Interviewer: A tryptophan lies among the hydrophobic residues of this site on a YqcC family protein from Sedimenticola. Here are the sequences.

Target: MGRRNEVDRLVQEMEHEMRLLGIWSSIPPSAEALASEFPFCYDTLQFDQWLQWVFLPRIHAVLDAGAALPAASDIAPLAEVWFIEQEMAQEAARLVGLIRRFDQVISGQ

Starting minibinder: MTRKELIEIIKEIFVAIWEYLEQGEDDLSEKEKKEMKEEIEELKKIEREALKELKEIVKKEKQ

Backbone model:
Amino acid sequence: MGRRNEVDRLVQEMEHEMRLLGIWSSIPPSAEALASEFPFCYDTLQFDQWLQWVFLPRIHAVLDAGAALPAASDIAPLAEVWFIEQEMAQEAARLVGLIRRFDQVISGQ
Amino acid sequence: MTRKELIEIIKEIFVAIWEYLEQGEDDLSEKEKKEMKEEIEELKKIEREALKELKEIVKKEKQ
């Protein structure tokens, strides 16, 4: 039960950090982008769009339903790379840290 | 390797691990969890090296 409470706290803090960074959008991606046949829509979504519109809603749904947590997670390396490419690595350091903690909690380490 | 090639490696590894992010931990047998952990460990070795090399390239570009 502690794992689920920590996951809930982490995803709330991720949204907060995204808002502080100015990357939380009120305009969703197009239905076409979200219907991509590639895994997690990587061909049509930028990482911040994927985080806001795919990842966070999925984790909230898992928590709300009392469903089992994901079997594994390895998001932090991609997040780190994306923010390096956006020249926001320093500003996003806390967000990347939250994502890394999520990966650790899911993986049991 | 180039910056672009290293980024593609990290993306490919994320995609390879994505299957497990979509599965609940209760959907896997203990044998499947062991196989999953071994596969992810191998992929993470490649990922760590790619990320390390990428960071060195970025650091040199800022000197």

How does the binder meet it?

Designer: Phe14, Trp18 and Leu21 of the binder's first helix surround that tryptophan, the target's Trp50. A loop runs along target residues 68 to 71, and the second helix reaches the target's Pro77, Glu80, Val81 and Ile84. Every structure and outcome here is computed, not measured.

Interviewer: Call the best design so far the parent. Does substituting I10Y and K55L in the binder sacrifice binding strength?

Designer: Yes, predicted strength falls sharply. In the parent, Ile10 rests against the target's Pro77 and Val81, and Lys55 forms a salt bridge with its Glu80. Tyrosine may crowd the first spot, and leucine cannot pair with a charge, but no reliable pose emerges to check either idea.

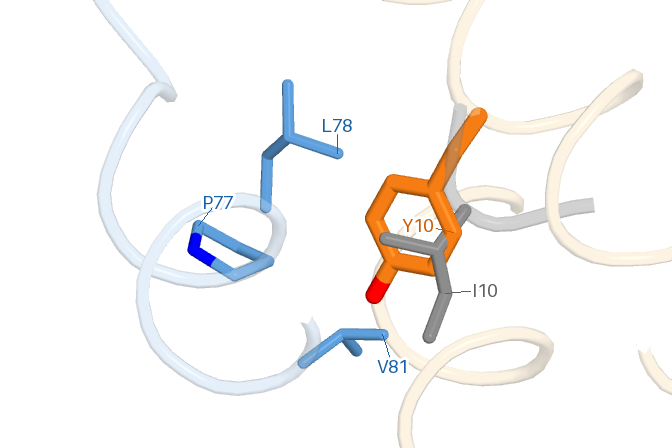
I10Y beside the target's Pro77, Leu78 and Val81, with the old side chain gray, the new one orange and target residues blue. Only one of the repeated predictions is pictured each time, with dashes for its possible hydrogen bonds; the text goes by what most predictions agree on, which may be fewer bonds.

Interviewer: Do V15L and E47A give the target a stronger partner?

Designer: No, a far weaker one is predicted. Val15 touches the target's Pro39 and Tyr42, while Glu47 lies against its Pro77, near the like-charged Asp74. This design's placement is uncertain, so contacts cannot explain the loss.

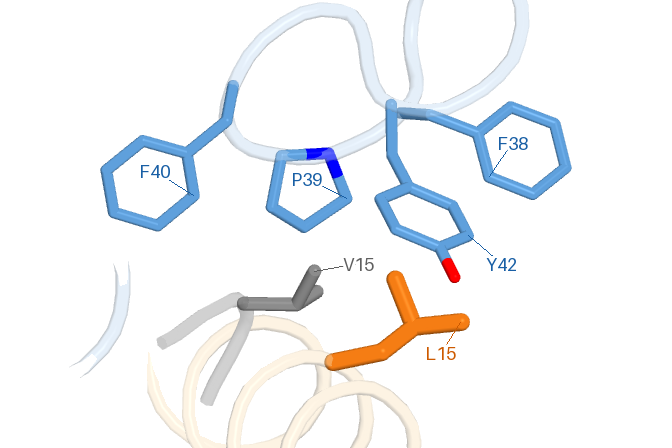
V15L near the target's Phe38, Pro39, Phe40 and Tyr42.

Interviewer: Do L51F and K55Y improve recognition of the target?

Designer: No, modelled recognition worsens greatly. Phe51 extends leucine's contact with the target's Glu80 to Pro77 and Val81. Tyr55 touches Ile84 and trades the Glu80 salt bridge for a hydrogen bond. Meanwhile the binder's Phe14 and Trp18 leave Trp50, so added bulk on one helix may unseat the other.

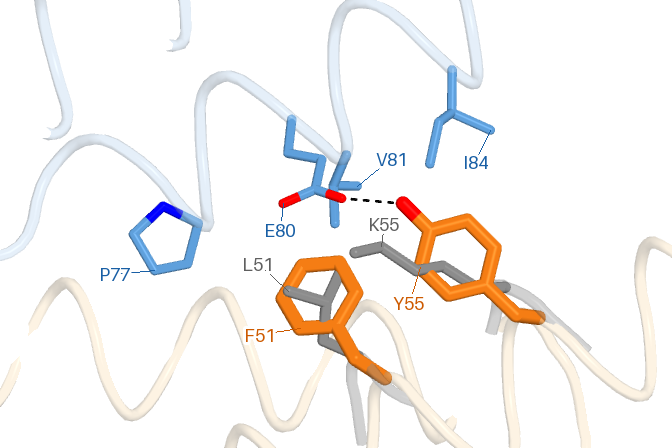
L51F and K55Y with the target's Pro77, Glu80, Val81 and Ile84.

Interviewer: Do L21N and E22I cost binding strength?

Designer: Yes, a great deal, by prediction. Leu21 nestles against the target's Trp50, Pro70 and Ile75, and Glu22 hydrogen-bonds to its Arg58 through the backbone. Neither replacement keeps a steady contact, and nearby backbone bonds to the target's Ala71 disappear. Polar asparagine probably suits that hydrophobic patch poorly.

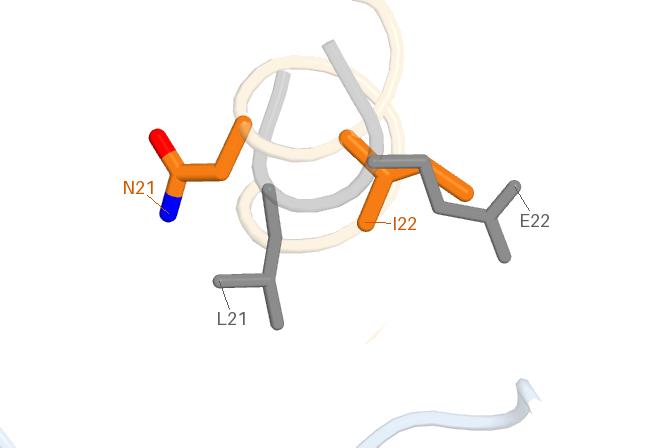
L21N and E22I, with the old binder overlaid on the new pose and no target residue close enough to draw.

Interviewer: Do V15P and W18M make a stronger partner?

Designer: No, the computed partner is much weaker. Pro15 keeps the target's Tyr42 but loses Pro39, and Met18 retains only Phe40, giving up tryptophan's hold on Pro39 and Trp50. Backbone bonds to the target's Ala71 and Ala72 also go. Proline lacks the amide hydrogen a helix needs, so distortion is plausible.

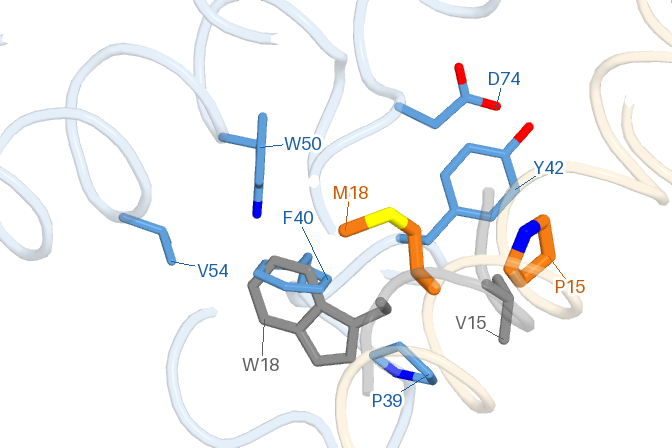
W18M and V15P near the target's Pro39, Phe40, Tyr42 and Trp50.

Interviewer: Is recognition better with E25L and E47A?

Designer: No, it is predicted to be far worse. Glu25, in the binder's loop, forms a salt bridge with the target's Arg3 and a backbone bond with its Leu69. Leucine cannot supply that charge, and Ala47 offers Pro77 less surface. Without a dependable pose, these remain suspicions.

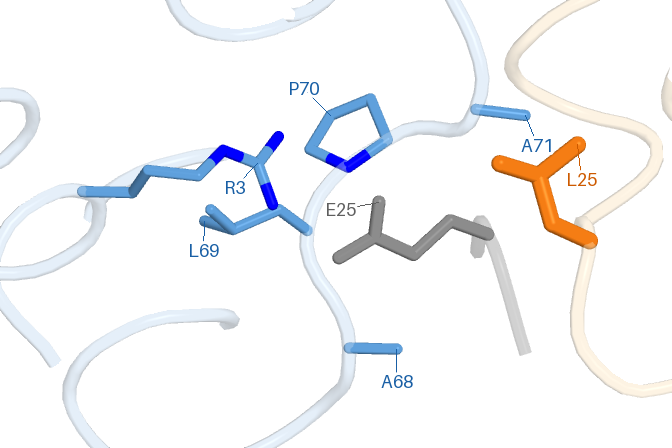
E25L laid onto the parent's pose, by the target's Arg3, Leu69 and Ala71.

Interviewer: Do V15N and L54Y sacrifice strength?

Designer: No, predicted strength improves, and this design becomes the parent. Leu54, on the second helix, touches only the target's Val81. Tyr54 spreads across Val81 and Ile84 and hydrogen-bonds to Glu85, a ring with a polar tip suiting a hydrophobic patch with an acidic edge. Asn15 merely grazes the target's Phe38 and Pro39. Tyrosine looks the likelier contributor, though the substitutions come together.

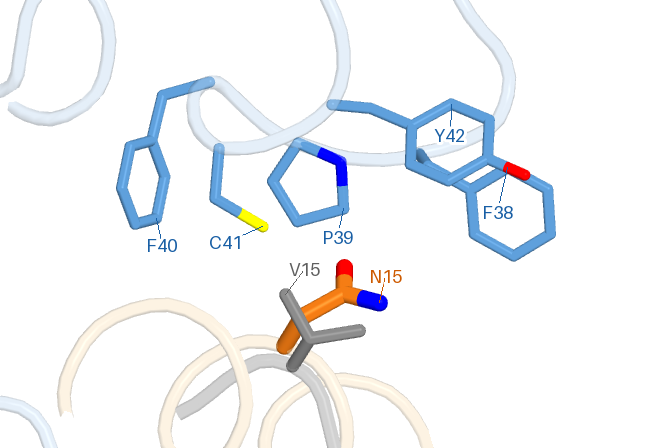
V15N beside the target's Phe38, Pro39, Phe40 and Tyr42.

Interviewer: Do F14Q, E19K and Y54D offer the target a stronger partner?

Designer: No, a much weaker one is expected, with no trustworthy pose. Phe14 fits among the target's Phe40, Trp50, Ile75 and Leu78, where glutamine would probably bury a polar group. Asp54 would swap the ring for a negative charge near the target's Glu85. Glu19 only brushes its Phe38, so that change may matter less.

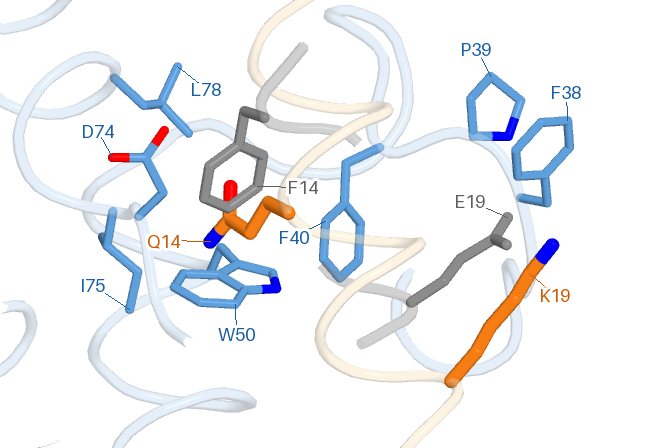
F14Q and E19K with the target's Phe38, Phe40, Trp50, Ile75 and Leu78.

Interviewer: Do N15V, E25G and Y54L improve recognition?

Designer: No, computed recognition drops steeply. Val15 settles against the target's Pro39 and Phe40, but Leu54 gives up Ile84 and Glu85, and Gly25 loses the links to the target's Arg3 and Leu69. This undoes the earlier gain and probably loosens the loop too.

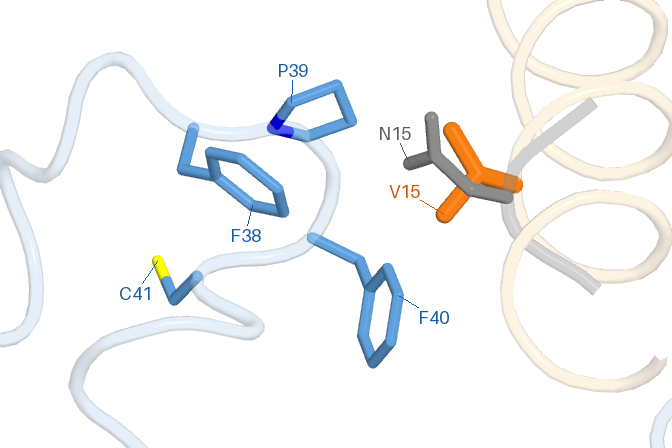
N15V near the target's Phe38, Pro39, Phe40 and Cys41.

Interviewer: Is strength sacrificed by I40V and E47Q?

Designer: No, predicted strength is about the same, and the parent stays. Binder position 40 hardly reaches the target's Ala72 with either side chain. Gln47 keeps the Pro77 contact and removes the like charge near Asp74, with no evident net benefit.

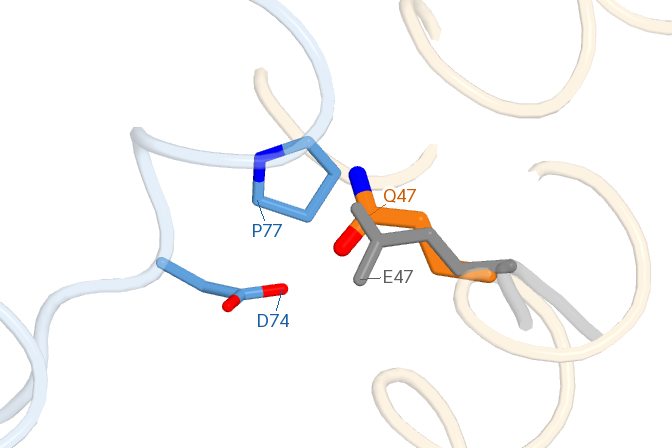
E47Q beside the target's Asp74 and Pro77.

Interviewer: Do L21K, E47V and K55A yield a stronger partner?

Designer: No, a far weaker one in the model, and its position is unresolved. Lys21 would bring charge to where leucine meets the target's Pro70, Ser73 and Ile75. Ala55 cannot bridge to Glu80, and Val47 shortens the side chain over Pro77. Any could contribute.

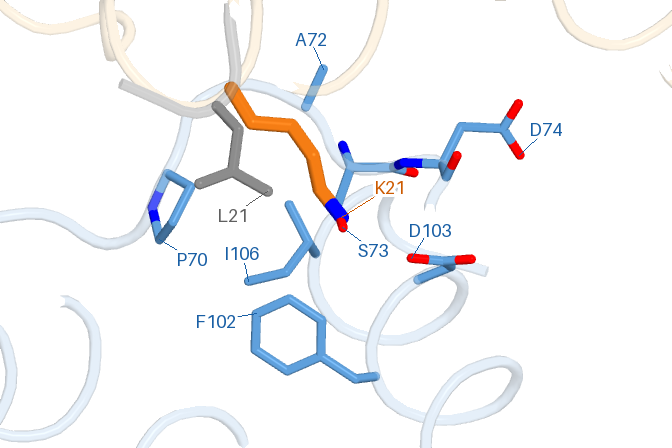
L21K laid onto the parent's pose, near the target's Pro70, Ser73 and Phe102.

Interviewer: Do Y20F and E47R confer better recognition?

Designer: No, predicted recognition worsens. Phe20, like tyrosine, only skims the target's Ala71 and Ala72. Arg47 keeps Pro77 and turns the like-charge encounter with Asp74 into a salt bridge. Yet the binder's Trp18 leaves the target's Val54, and Lys55 no longer nestles against Glu80. Those losses may outweigh the new bridge.

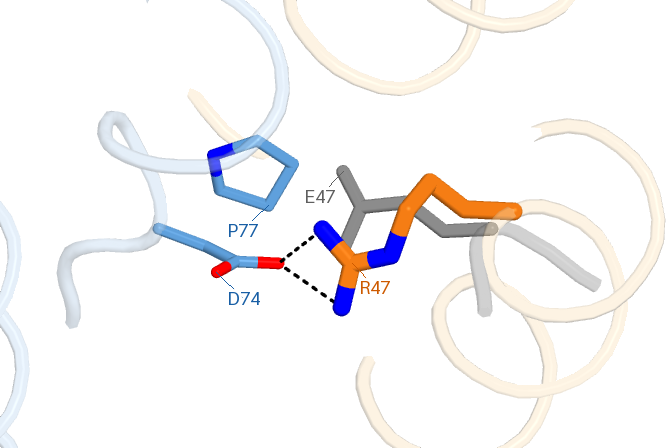
E47R with the target's Asp74 and Pro77.

Interviewer: Do E8T, W18M and L21M give up strength?

Designer: No, modelled strength rises, making this the new parent. Met21 keeps the target's Pro70 and exchanges Ser73 and Ile75 for Phe40, Phe55 and Phe102. Met18 trades Pro39, Trp50 and Val54 for Phe40 and Ile75. Position 8 has no lasting contact either way. Flexible methionines plausibly fit this aromatic cluster well, though no substitution is isolated. W18M also appears in the poor design with V15P, so its company seems to matter.

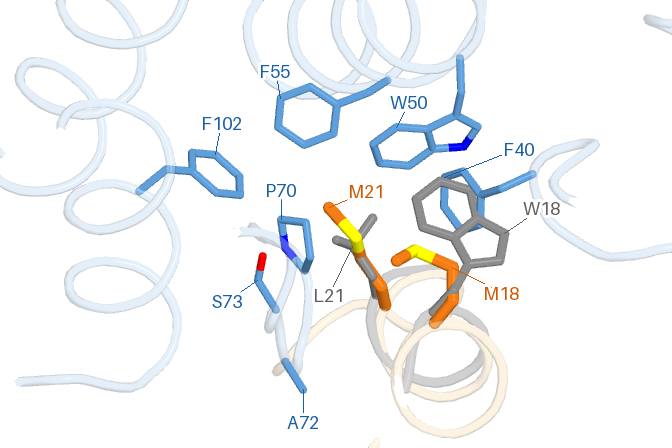
L21M and W18M among the target's Phe40, Trp50, Phe55, Pro70 and Phe102.

Interviewer: Do Y20W and E22L make a stronger partner?

Designer: No, a roughly equivalent one is predicted, so the parent remains. Trp20 still only brushes the target's Ala71 and Ala72. Leu22 touches its Phe38 and Pro39, where glutamate touches Pro39 and Phe40. The bond to Arg58 survives, as a backbone bond can when the side chain changes.

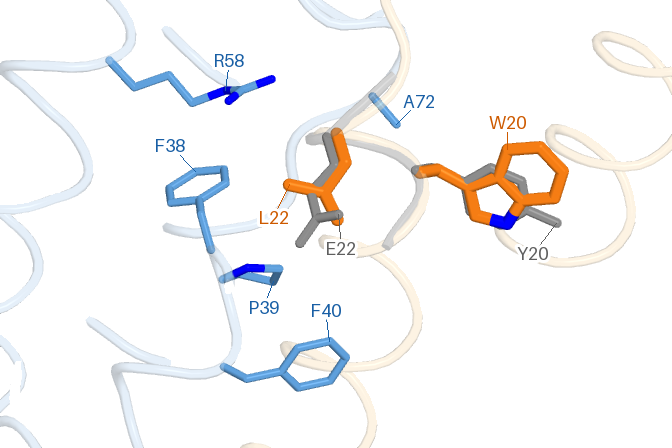
E22L and Y20W near the target's Phe38, Pro39, Phe40, Arg58 and Ala72.

Interviewer: Does recognition improve with E22W, M36N and E47R?

Designer: No, it declines in the prediction. Trp22 reaches the target's Phe40, Phe55, Arg58, Ile59 and Pro70, and Arg47 bridges to Asp74. But the pose shifts: the backbone bond to Arg58 goes, the binder's Met21 leaves Phe55, and Asn36 loses methionine's contact with Ala71 and Ala72. Tryptophan may be competing with Met21 for room.

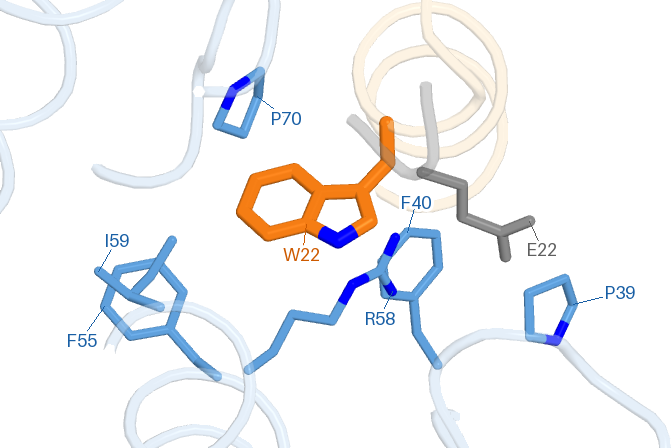
E22W against the target's Phe40, Phe55, Arg58, Ile59 and Pro70.

Interviewer: Do E25N, K44R and Y54H sacrifice strength?

Designer: Yes, the predicted loss is large, and no credible pose forms. Asn25 lacks the charge for the target's Arg3, and His54 may not span Val81, Ile84 and Glu85 as tyrosine does. Arg44 keeps lysine's charge near the target's Asp74 but changes its shape. Their effects cannot be separated.

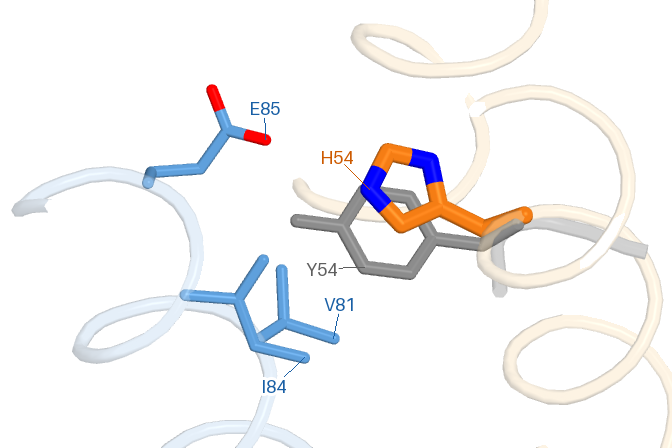
Y54H laid onto the parent's pose, beside the target's Val81, Ile84 and Glu85.

Interviewer: Which design is best overall?

Designer: The one carrying E8T, V15N, W18M, L21M and L54Y. It is predicted to bind far better than the start, with a confidently modelled interface.

Final sequence: MTRKELITIIKEIFNAIMEYMEQGEDDLSEKEKKEMKEEIEELKKIEREALKEYKEIVKKEKQ

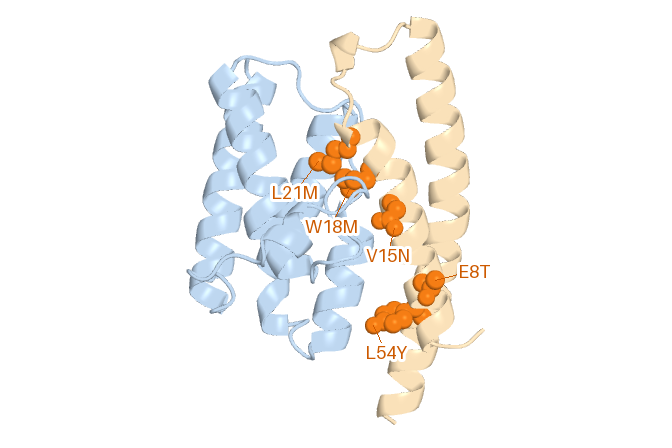
The final complex, with the target pale blue, the binder pale orange and side chains that differ from the start as orange spheres.

Interviewer: What does this target want from a binder?

Designer: The predictions favor a hydrophobic face on the first helix: Ile10 against the target's Leu78 and Val81, Phe14 against Trp50, Ile75 and Leu78, and flexible Met18 and Met21 against Phe40 and its neighbors. On the second helix, they favor Tyr54, covering the target's Val81 and Ile84 while bonding to Glu85. Salt bridges ring this core, joining binder Glu25 to target Arg3, binder Lys55 to target Glu80, and binder Arg3 to target Glu85. Binder positions 20 and 40 appear tolerant of similar side chains.

With substitutions always grouped, the cautions are inferences: avoid polar residues at binder positions 14 and 21, proline within the first helix, losing the charge at 25 or 55, and bulky additions that gain local contacts while displacing the core.